Tuning a minibinder against a CopG family regulator

The target is a CopG family transcriptional regulator from Thermodesulfobacteriota, possibly a single domain of it. The binder is a 92-residue miniprotein.

Target sequence: MASFYGVIHKTEDSDYGLSFPDLPGCITAGSSLEELEVMAKEALTLHLEGMAEDCETIPEPSNYKTIARKHEHDFDFFGITLITIATVQKRTRVNISLAEQDLILIDTAATKLGIDRSAFLVMAGKKIALEKSITHY

Starting binder: RREYRRALRHLGADFFGRPEYTEELAEEFLDKIEEIRREIEDREARDAIAELIDAFRSPVPEFFEARERGGSPGSFYNAMARVYLEAMRALQ

Predicted structure:
């Protein structure tokens, strides 16, 4: 889990804007506070994934008091919210070619477990990879 | 592409980390996103970013005109933030 404070700015005639002071350039906006929260989680996820992909050090989050002192007197200050996301993970889309009989077996097993095809393949691959040996050839 | 995402992230850090905004800086930021867009080979992503840039470019002059008249410029920051996030999405 990763948590950072977001500073919300708004005027009477504007959308809500949110920035993460600890992550310069990590910003988003929304037309409602509900949309803003969704967009803030996406922006934070993308930013941290990019930093991790580039091997950049993710900074330690500042505490509420530090953020409030810097921003509570901003002209358009609306509030401060804590944004929490799950473990940062990069998603990659791949194309694979499978025999039809194999795909049917995979999909049948996935349905029995109540998960989708991708989740089943990841779970199965991780299970085999974590075993002590993979078959030699 | 990863290098374009990195460039855009660093551009955002330089621009949105500043304590003040000017019309020149806002236009420079949008022009730099346009430069990144032109180098993207995926036509769909390139066109989507261009549409987002065009949709948000027009508020910049109105923002600074309202500010000069003593108005409330609050929508400028939000418009720029939307362009930035959509560009990041398109480069994912």
């Amino acid at each position: 889990m990763a948590s950072f404070y977001g500073v919300i700015h708004k005027t009477e005639d504007s959308d809500y804007g949110l920035s993460f002071p600890d992550l310069p350039g990590c910003i988003t906006a929304g037309s409602s506070l509900e949309e803003l929260e969704v967009m803030a989680k996406e922006a934070l996820t993308l930013h941290l994934e990019g930093m991790a992909e580039d091997c950049e050090t993710i900074p330690e989050p500042s505490n509420y008091k530090t953020i409030a002192r810097k921003h509570e007197h901003d002209f358009d200050f609306f509030g401060i919210t804590l944004i929490t996301i799950a473990t940062v993970q990069k998603r990659t889309r791949v194309n694979i070619s499978l025999a039809e009989q194999d795909l049917i077996l995979i999909d049948t097993a996935a349905t029995k477990l109540g998960i989708d095809r991708s989740a089943f393949l990841v779970m199965a691959g991780k299970k085999i990879a974590l075993e002590k040996s993979i078959t030699h050839y | 592409r990863r290098e374009y995402r990195r460039a855009l992230r660093h551009l955002g850090a330089d621009f949105f980390g500043r304590p003040e905004y000017t019309e020149e800086l806002a236009e420079e930021f949008l022009d730099k996103i346009e430069e990144i867009r032109r180098e993207i080979e995926d036509r769909e992503a390139r066109d989507a970013i261009a549409e987002l840039i065009d949709a948000f470019r027009s508020p910049v002059p109105e923002f600074f005109e309202a500010r000069e008249r003593g108005g409330s410029p609050g929508s400028f920051y939000n418009a720029m933030a939307r362009v930035y996030l959509e560009a990041m999405r398109a480069l994912q």

The target's site includes an acidic helical stretch (Glu42, Glu53, Asp54) with nearby Glu56, a strand bearing Ile27, Thr28 and Ala29, and a loop from Thr11 to Asp15. The binder faces it with helices 1 and 4. All structures and outcomes here are computed predictions, not laboratory measurements. Substitutions are always in the binder, and each mutant is compared with the working design, the best so far.

1. After Arg2 to Glu, Arg6 to Leu and Gln92 to Asp, does the binder hold more or less avidly? Result: less, by prediction. The helix 1 arginines formed salt bridges with the target's Glu53 and Asp54, and terminal Gln92 touched its Leu46. The mutant has no reliable placement. Trading positive charge for negative plausibly suits this acidic surface poorly, though no substitution is isolated.

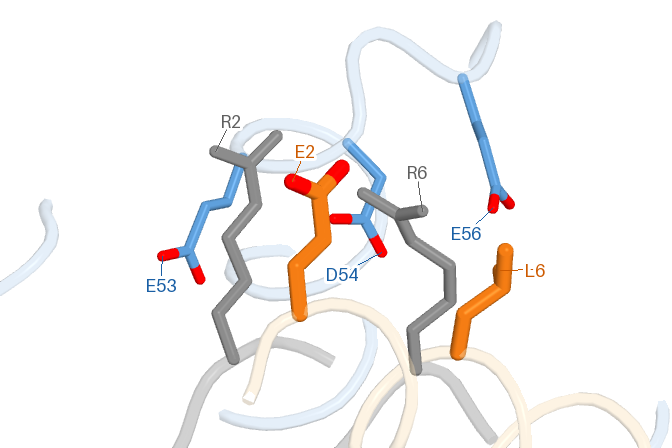
Arg2 to Glu and Arg6 to Leu, overlaid on the earlier pose near target Glu53, Asp54 and Glu56, with old side chains gray, new ones orange and target residues blue. The close-ups each come from a single predicted structure, whose polar contacts are dashed; the discussion ignores those that don't recur across predictions.

2. How would a binder carrying Arg6 to Met and Arg82 to Met fare? Result: likely worse. Methionine is long but uncharged, so it cannot reproduce the salt bridges from helix 1 to target Asp54 and from helix 4 to target Asp15. Docking becomes uncertain, and either loss could be responsible.

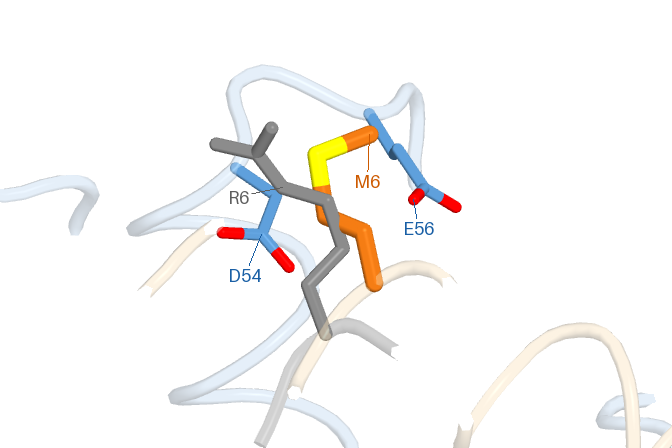
Arg6 to Met near target Asp54 and Glu56.

3. Is Leu85 to Met, in helix 4, favourable for binding? Result: it looks neutral in the model. Leucine rested on target Ala43, and flexible methionine also reaches Thr28 and Glu42. Meanwhile, binder Asn78 loses its hydrogen bond to the target's Gly17 backbone. The starting binder remains the working design.

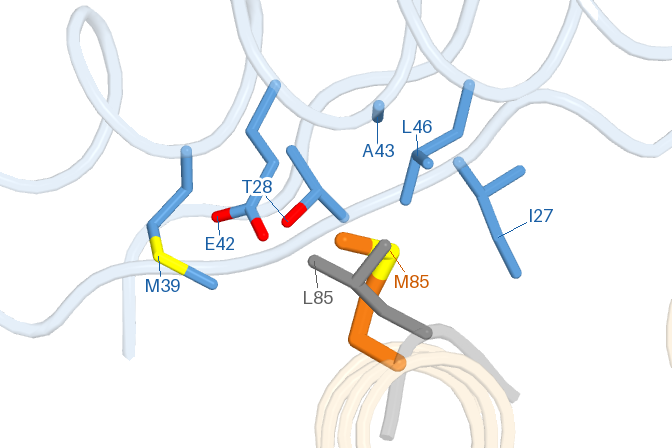
Leu85 to Met near target Thr28, Glu42 and Ala43.

4. Are Phe16 to Val and Tyr84 to Asn together positive, negative or null for affinity? Result: negative, the model suggests. Both rings, one in a loop and one in helix 4, lay against target Ile27. Smaller side chains probably cover this hydrophobic residue less well, and no dependable pose emerges.

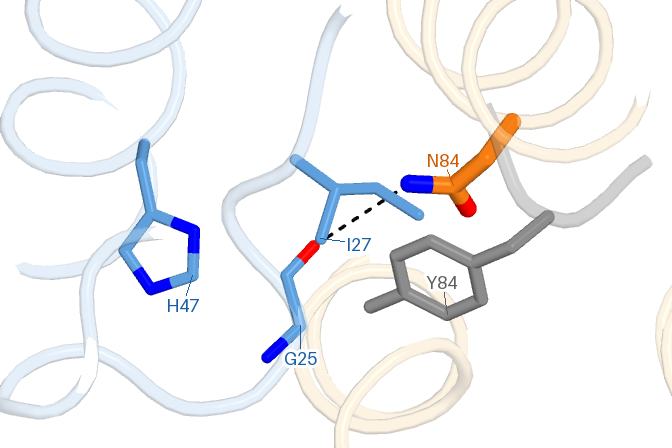
Tyr84 to Asn near target Gly25, Ile27 and His47.

5. Should we expect Phe16 to Leu, Ala81 to Thr and Arg89 to Leu to change binding? Result: yes, for the worse, as predicted. Phe16 met target Ile27, helix 4's Ala81 nestled against Ile27 and Thr28, and Arg89 paired with Glu42. The mutant's position is unresolved, so a missing ring, crowding and a lost charge all remain possible causes.

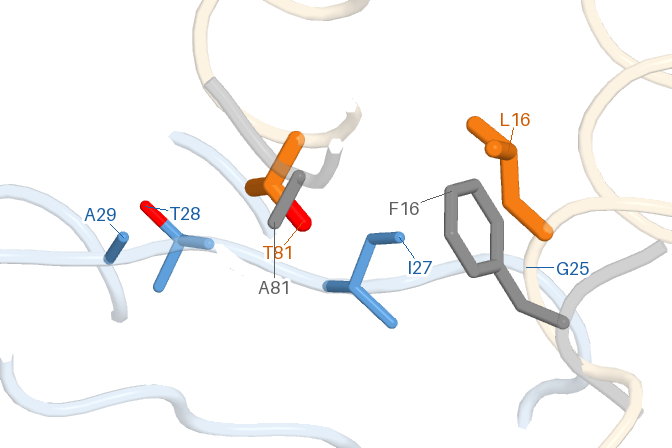
Ala81 to Thr and Phe16 to Leu near target Ile27 and Thr28.

6. Are Ser72 to Asp and Gly74 to Ala, at the entrance to helix 4, tolerated? Result: yes, and predicted affinity improves. Serine only grazed target Phe75, whereas aspartate touches and hydrogen-bonds to Thr11. Alanine brushes Thr11 and Ser14, where glycine had no lasting contact, and may steady the helix. Binder Ser75 gains a hydrogen bond to the target's Asp13 backbone, while Asn78 loses the one to Gly17. Both substitutions enter the working design.

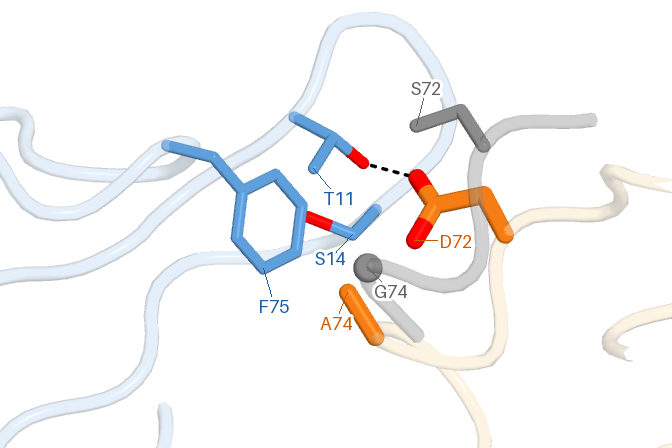
Ser72 to Asp and Gly74 to Ala near target Thr11, Ser14 and Phe75.

7. After Ala13 to Glu, Pro19 to Ser and Leu85 to Met, is binding more or less avid? Result: more avid, the model indicates. Met85 exchanges target Met39 for Thr28 and Glu42 while keeping Ala43, and binder Met88 now meets Leu46. In helix 1, Ala13 touched target Pro24, while glutamate sits near like-charged Glu56. Loop position 19 stays clear of the target. Met85 alone was neutral earlier, so the gain has no clear source. All three are kept.

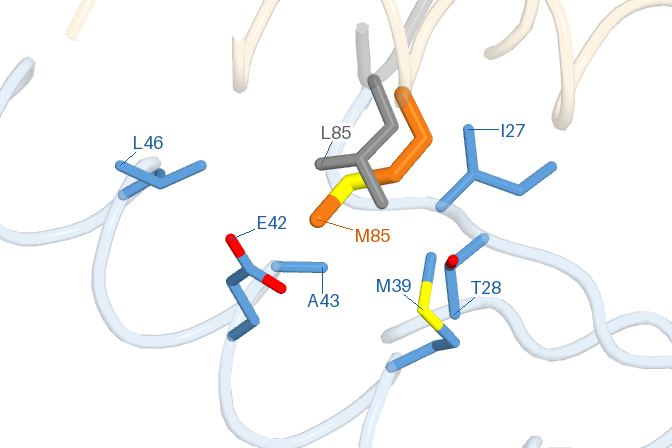
Leu85 to Met near target Thr28, Met39, Glu42 and Ala43.

8. Were the binder to carry Asn78 to Val, in helix 4, how would it fare? Result: likely worse than the working design. Valine touches target Asp15 and Ala29 but cannot make asparagine's hydrogen bond to the Asp15 backbone. That loss may matter in this setting.

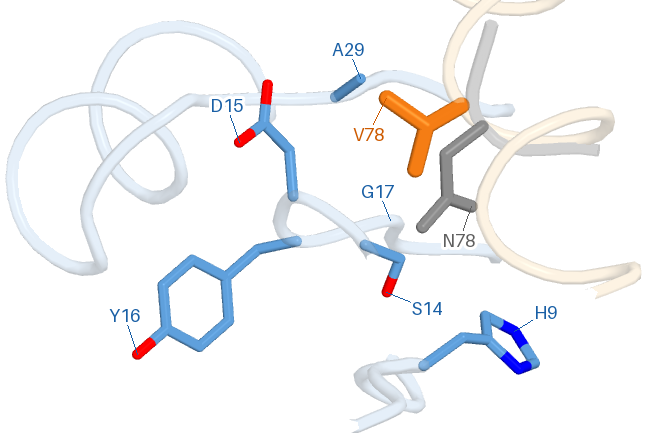
Asn78 to Val near target Asp15 and Ala29.

9. Is Arg9 to Glu, in helix 1, favourable or unfavourable? Result: strongly unfavourable in the prediction. Arginine lay along target His47, Gly50 and Met51 and formed salt bridges with Asp54 and Glu56. Glutamate presumably turns that attraction into repulsion, and the binder finds no convincing seat.

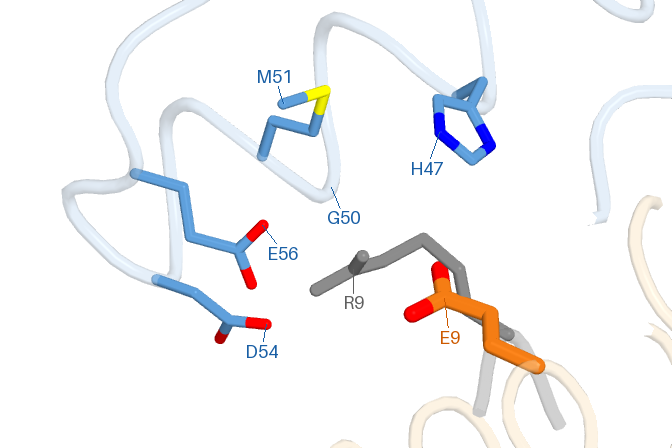
Arg9 to Glu near target His47, Met51, Asp54 and Glu56.

10. How does Met85 to Glu rate for affinity? Result: predicted to be sharply negative. Glutamate hydrogen-bonds to target Thr28 and touches Met39, but abandons Ala43 and puts its charge beside Glu42. Since leucine and methionine both serve here, the spot seems to prefer an uncharged, greasy side chain.

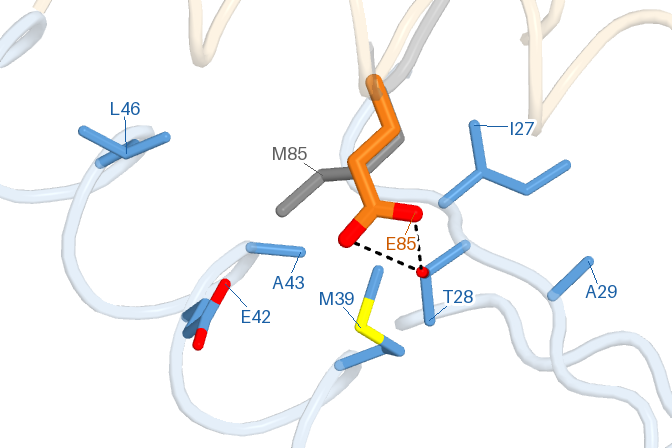
Met85 to Glu near target Thr28, Met39, Glu42 and Ala43.

11. Should we expect Tyr77 to Leu, in helix 4, to leave binding intact or change it? Result: change it for the better, by prediction. Tyrosine leaned on target Ile27, while leucine has no persistent target contact. Neighbouring Asn78 now reaches target Ala29, so shedding the ring may let the helix settle differently. Leu77 is carried forward.

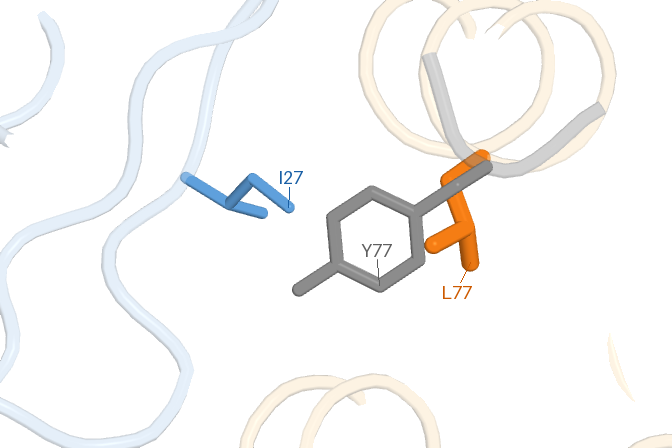
Tyr77 to Leu near target Ile27.

12. With Leu77 in place, is Asn78 to Val tolerated? Result: yes, with predicted affinity about unchanged. Valine again touches target Asp15 and Ala29 without the backbone hydrogen bond, and binder Arg82 slips off Ala29. The bond's value apparently depends on its surroundings. Asn78 stays.

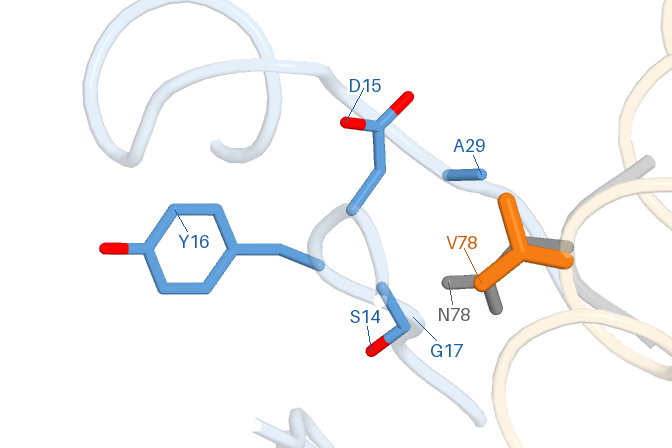
Asn78 to Val beside target Asp15 and Ala29.

13. After Gly12 to Ala, in helix 1, is binding more or less avid? Result: apparently neither, in the model. The added methyl firms up a glancing contact with target Gly25, but binder Arg9 leaves Gly50, perhaps offsetting it. Gly12 stays.

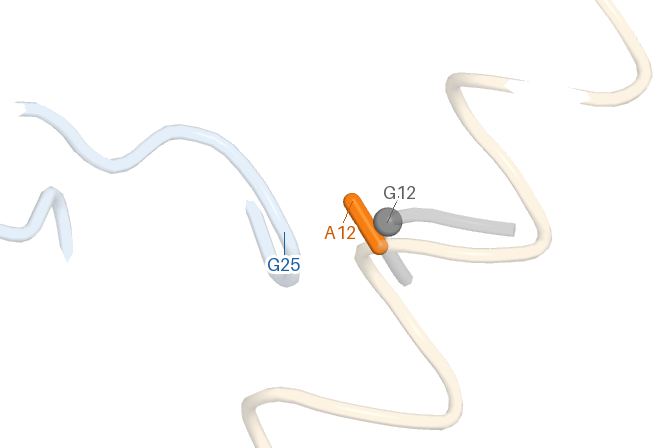
Gly12 to Ala near target Gly25.

14. How would the binder fare with Pro73 to Phe, at the start of helix 4? Result: likely better. Proline touched target Phe75, yet phenylalanine has no regular partner on the target, and binder Asp72 now lies near like-charged Asp13. These contacts do not explain the gain. Phe73 joins the working design.

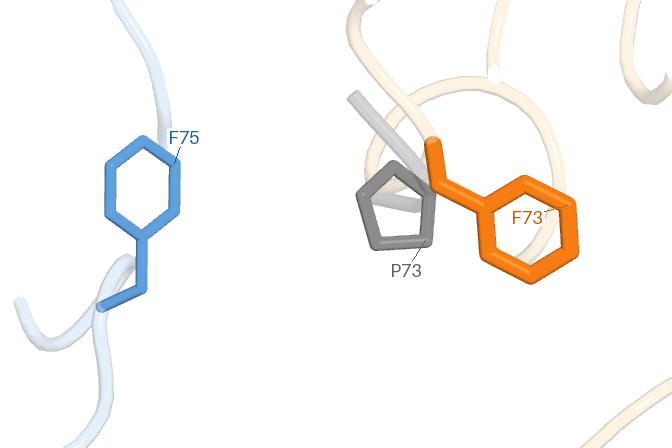
Pro73 to Phe near target Phe75.

15. Is Asn78 to Asp favourable or unfavourable? Result: predicted to be unfavourable. Aspartate keeps the packing and the hydrogen bond to the target's Asp15 backbone, but sets a negative charge beside that acidic residue. Repulsion is the probable cost, and binder Arg82 also loses touch with target Gly30.

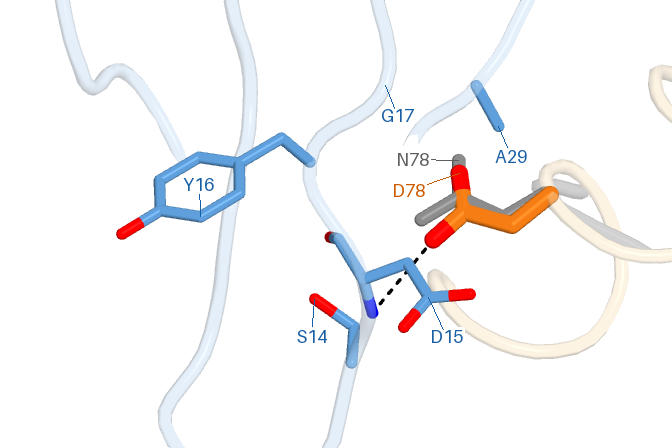
Asn78 to Asp near target Asp15 and Ala29.

16. How do Asn78 to Val and Met80 to Leu, both in helix 4, rate together? Result: heavily negative for modelled affinity. Valine gives up the hydrogen bond and adds contact with target Tyr16. Leu80 skims target Ile27, which methionine did not steadily reach. Binder Arg82 leaves target Ala29 and Gly30, although helix 1 gains hydrogen bonds to Gly50 and Glu56. The pair may unsettle helix 4, but the blame cannot be divided.

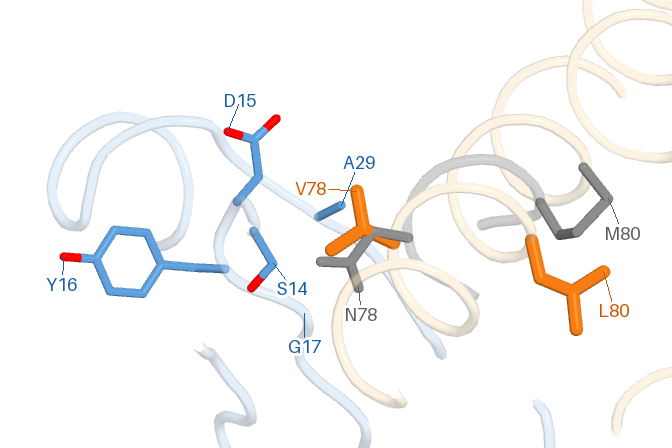
Asn78 to Val, from the mutant also carrying Met80 to Leu, near target Asp15, Tyr16 and Ala29.

17. Should we expect Glu13 to Gly, Asn78 to Val and Tyr84 to His to change binding? Result: yes, with a large predicted decline. Glycine removes the charge near target Glu56 but loosens contact with Pro24 and may weaken helix 1. His84 presses on target Ile27, which tyrosine now only brushed. Val78 again lacks the hydrogen bond, and Arg82 again leaves Ala29 and Gly30. New contacts from binder Phe73 to target His9 and Asp76 evidently do not compensate. No single cause stands out.

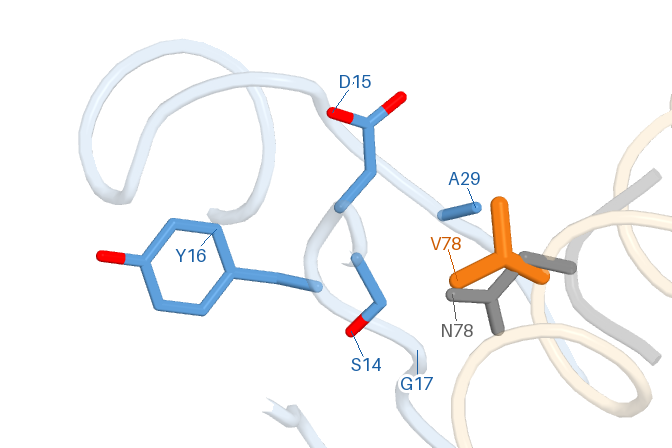
Asn78 to Val near target Asp15, Tyr16 and Ala29.

The overall best is mutant 14, predicted to bind far better than the start, with a confidently modelled interface. It carries Ala13 to Glu, Pro19 to Ser, Ser72 to Asp, Pro73 to Phe, Gly74 to Ala, Tyr77 to Leu and Leu85 to Met.

Final binder: RREYRRALRHLGEDFFGRSEYTEELAEEFLDKIEEIRREIEDREARDAIAELIDAFRSPVPEFFEARERGGDFASFLNAMARVYMEAMRALQ

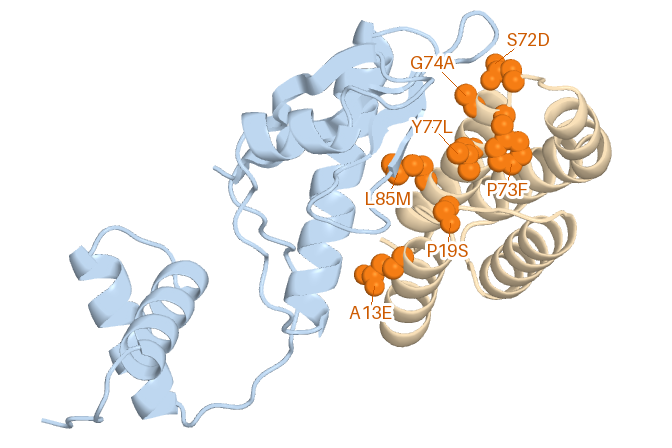
The final complex, with the target pale blue, the binder pale orange and side chains that differ from the start as orange spheres.

The predictions favor positive charge facing this target's acids. The clearest case is binder Arg9, against target Asp54 and Glu56. Arg5, Arg82 and Arg89 pair with target Glu53, Asp15 and Glu42, though none is tested alone.

They also favor hydrophobic cover across the middle: binder Phe16 and small Ala81 on target Ile27, methionine or leucine at 85 over Ala43, and Met88 by Leu46. Position 77 does better with leucine than tyrosine, and 73 with phenylalanine than proline. At the target's loop, neutral, polar Asn78 is the safest choice tried, and Asp72 with Ala74 helps as a pair.

The things to avoid are acids at binder positions 9, 78 and 85, stripping several interface arginines, and shrinking the rings at 16 and 84 together.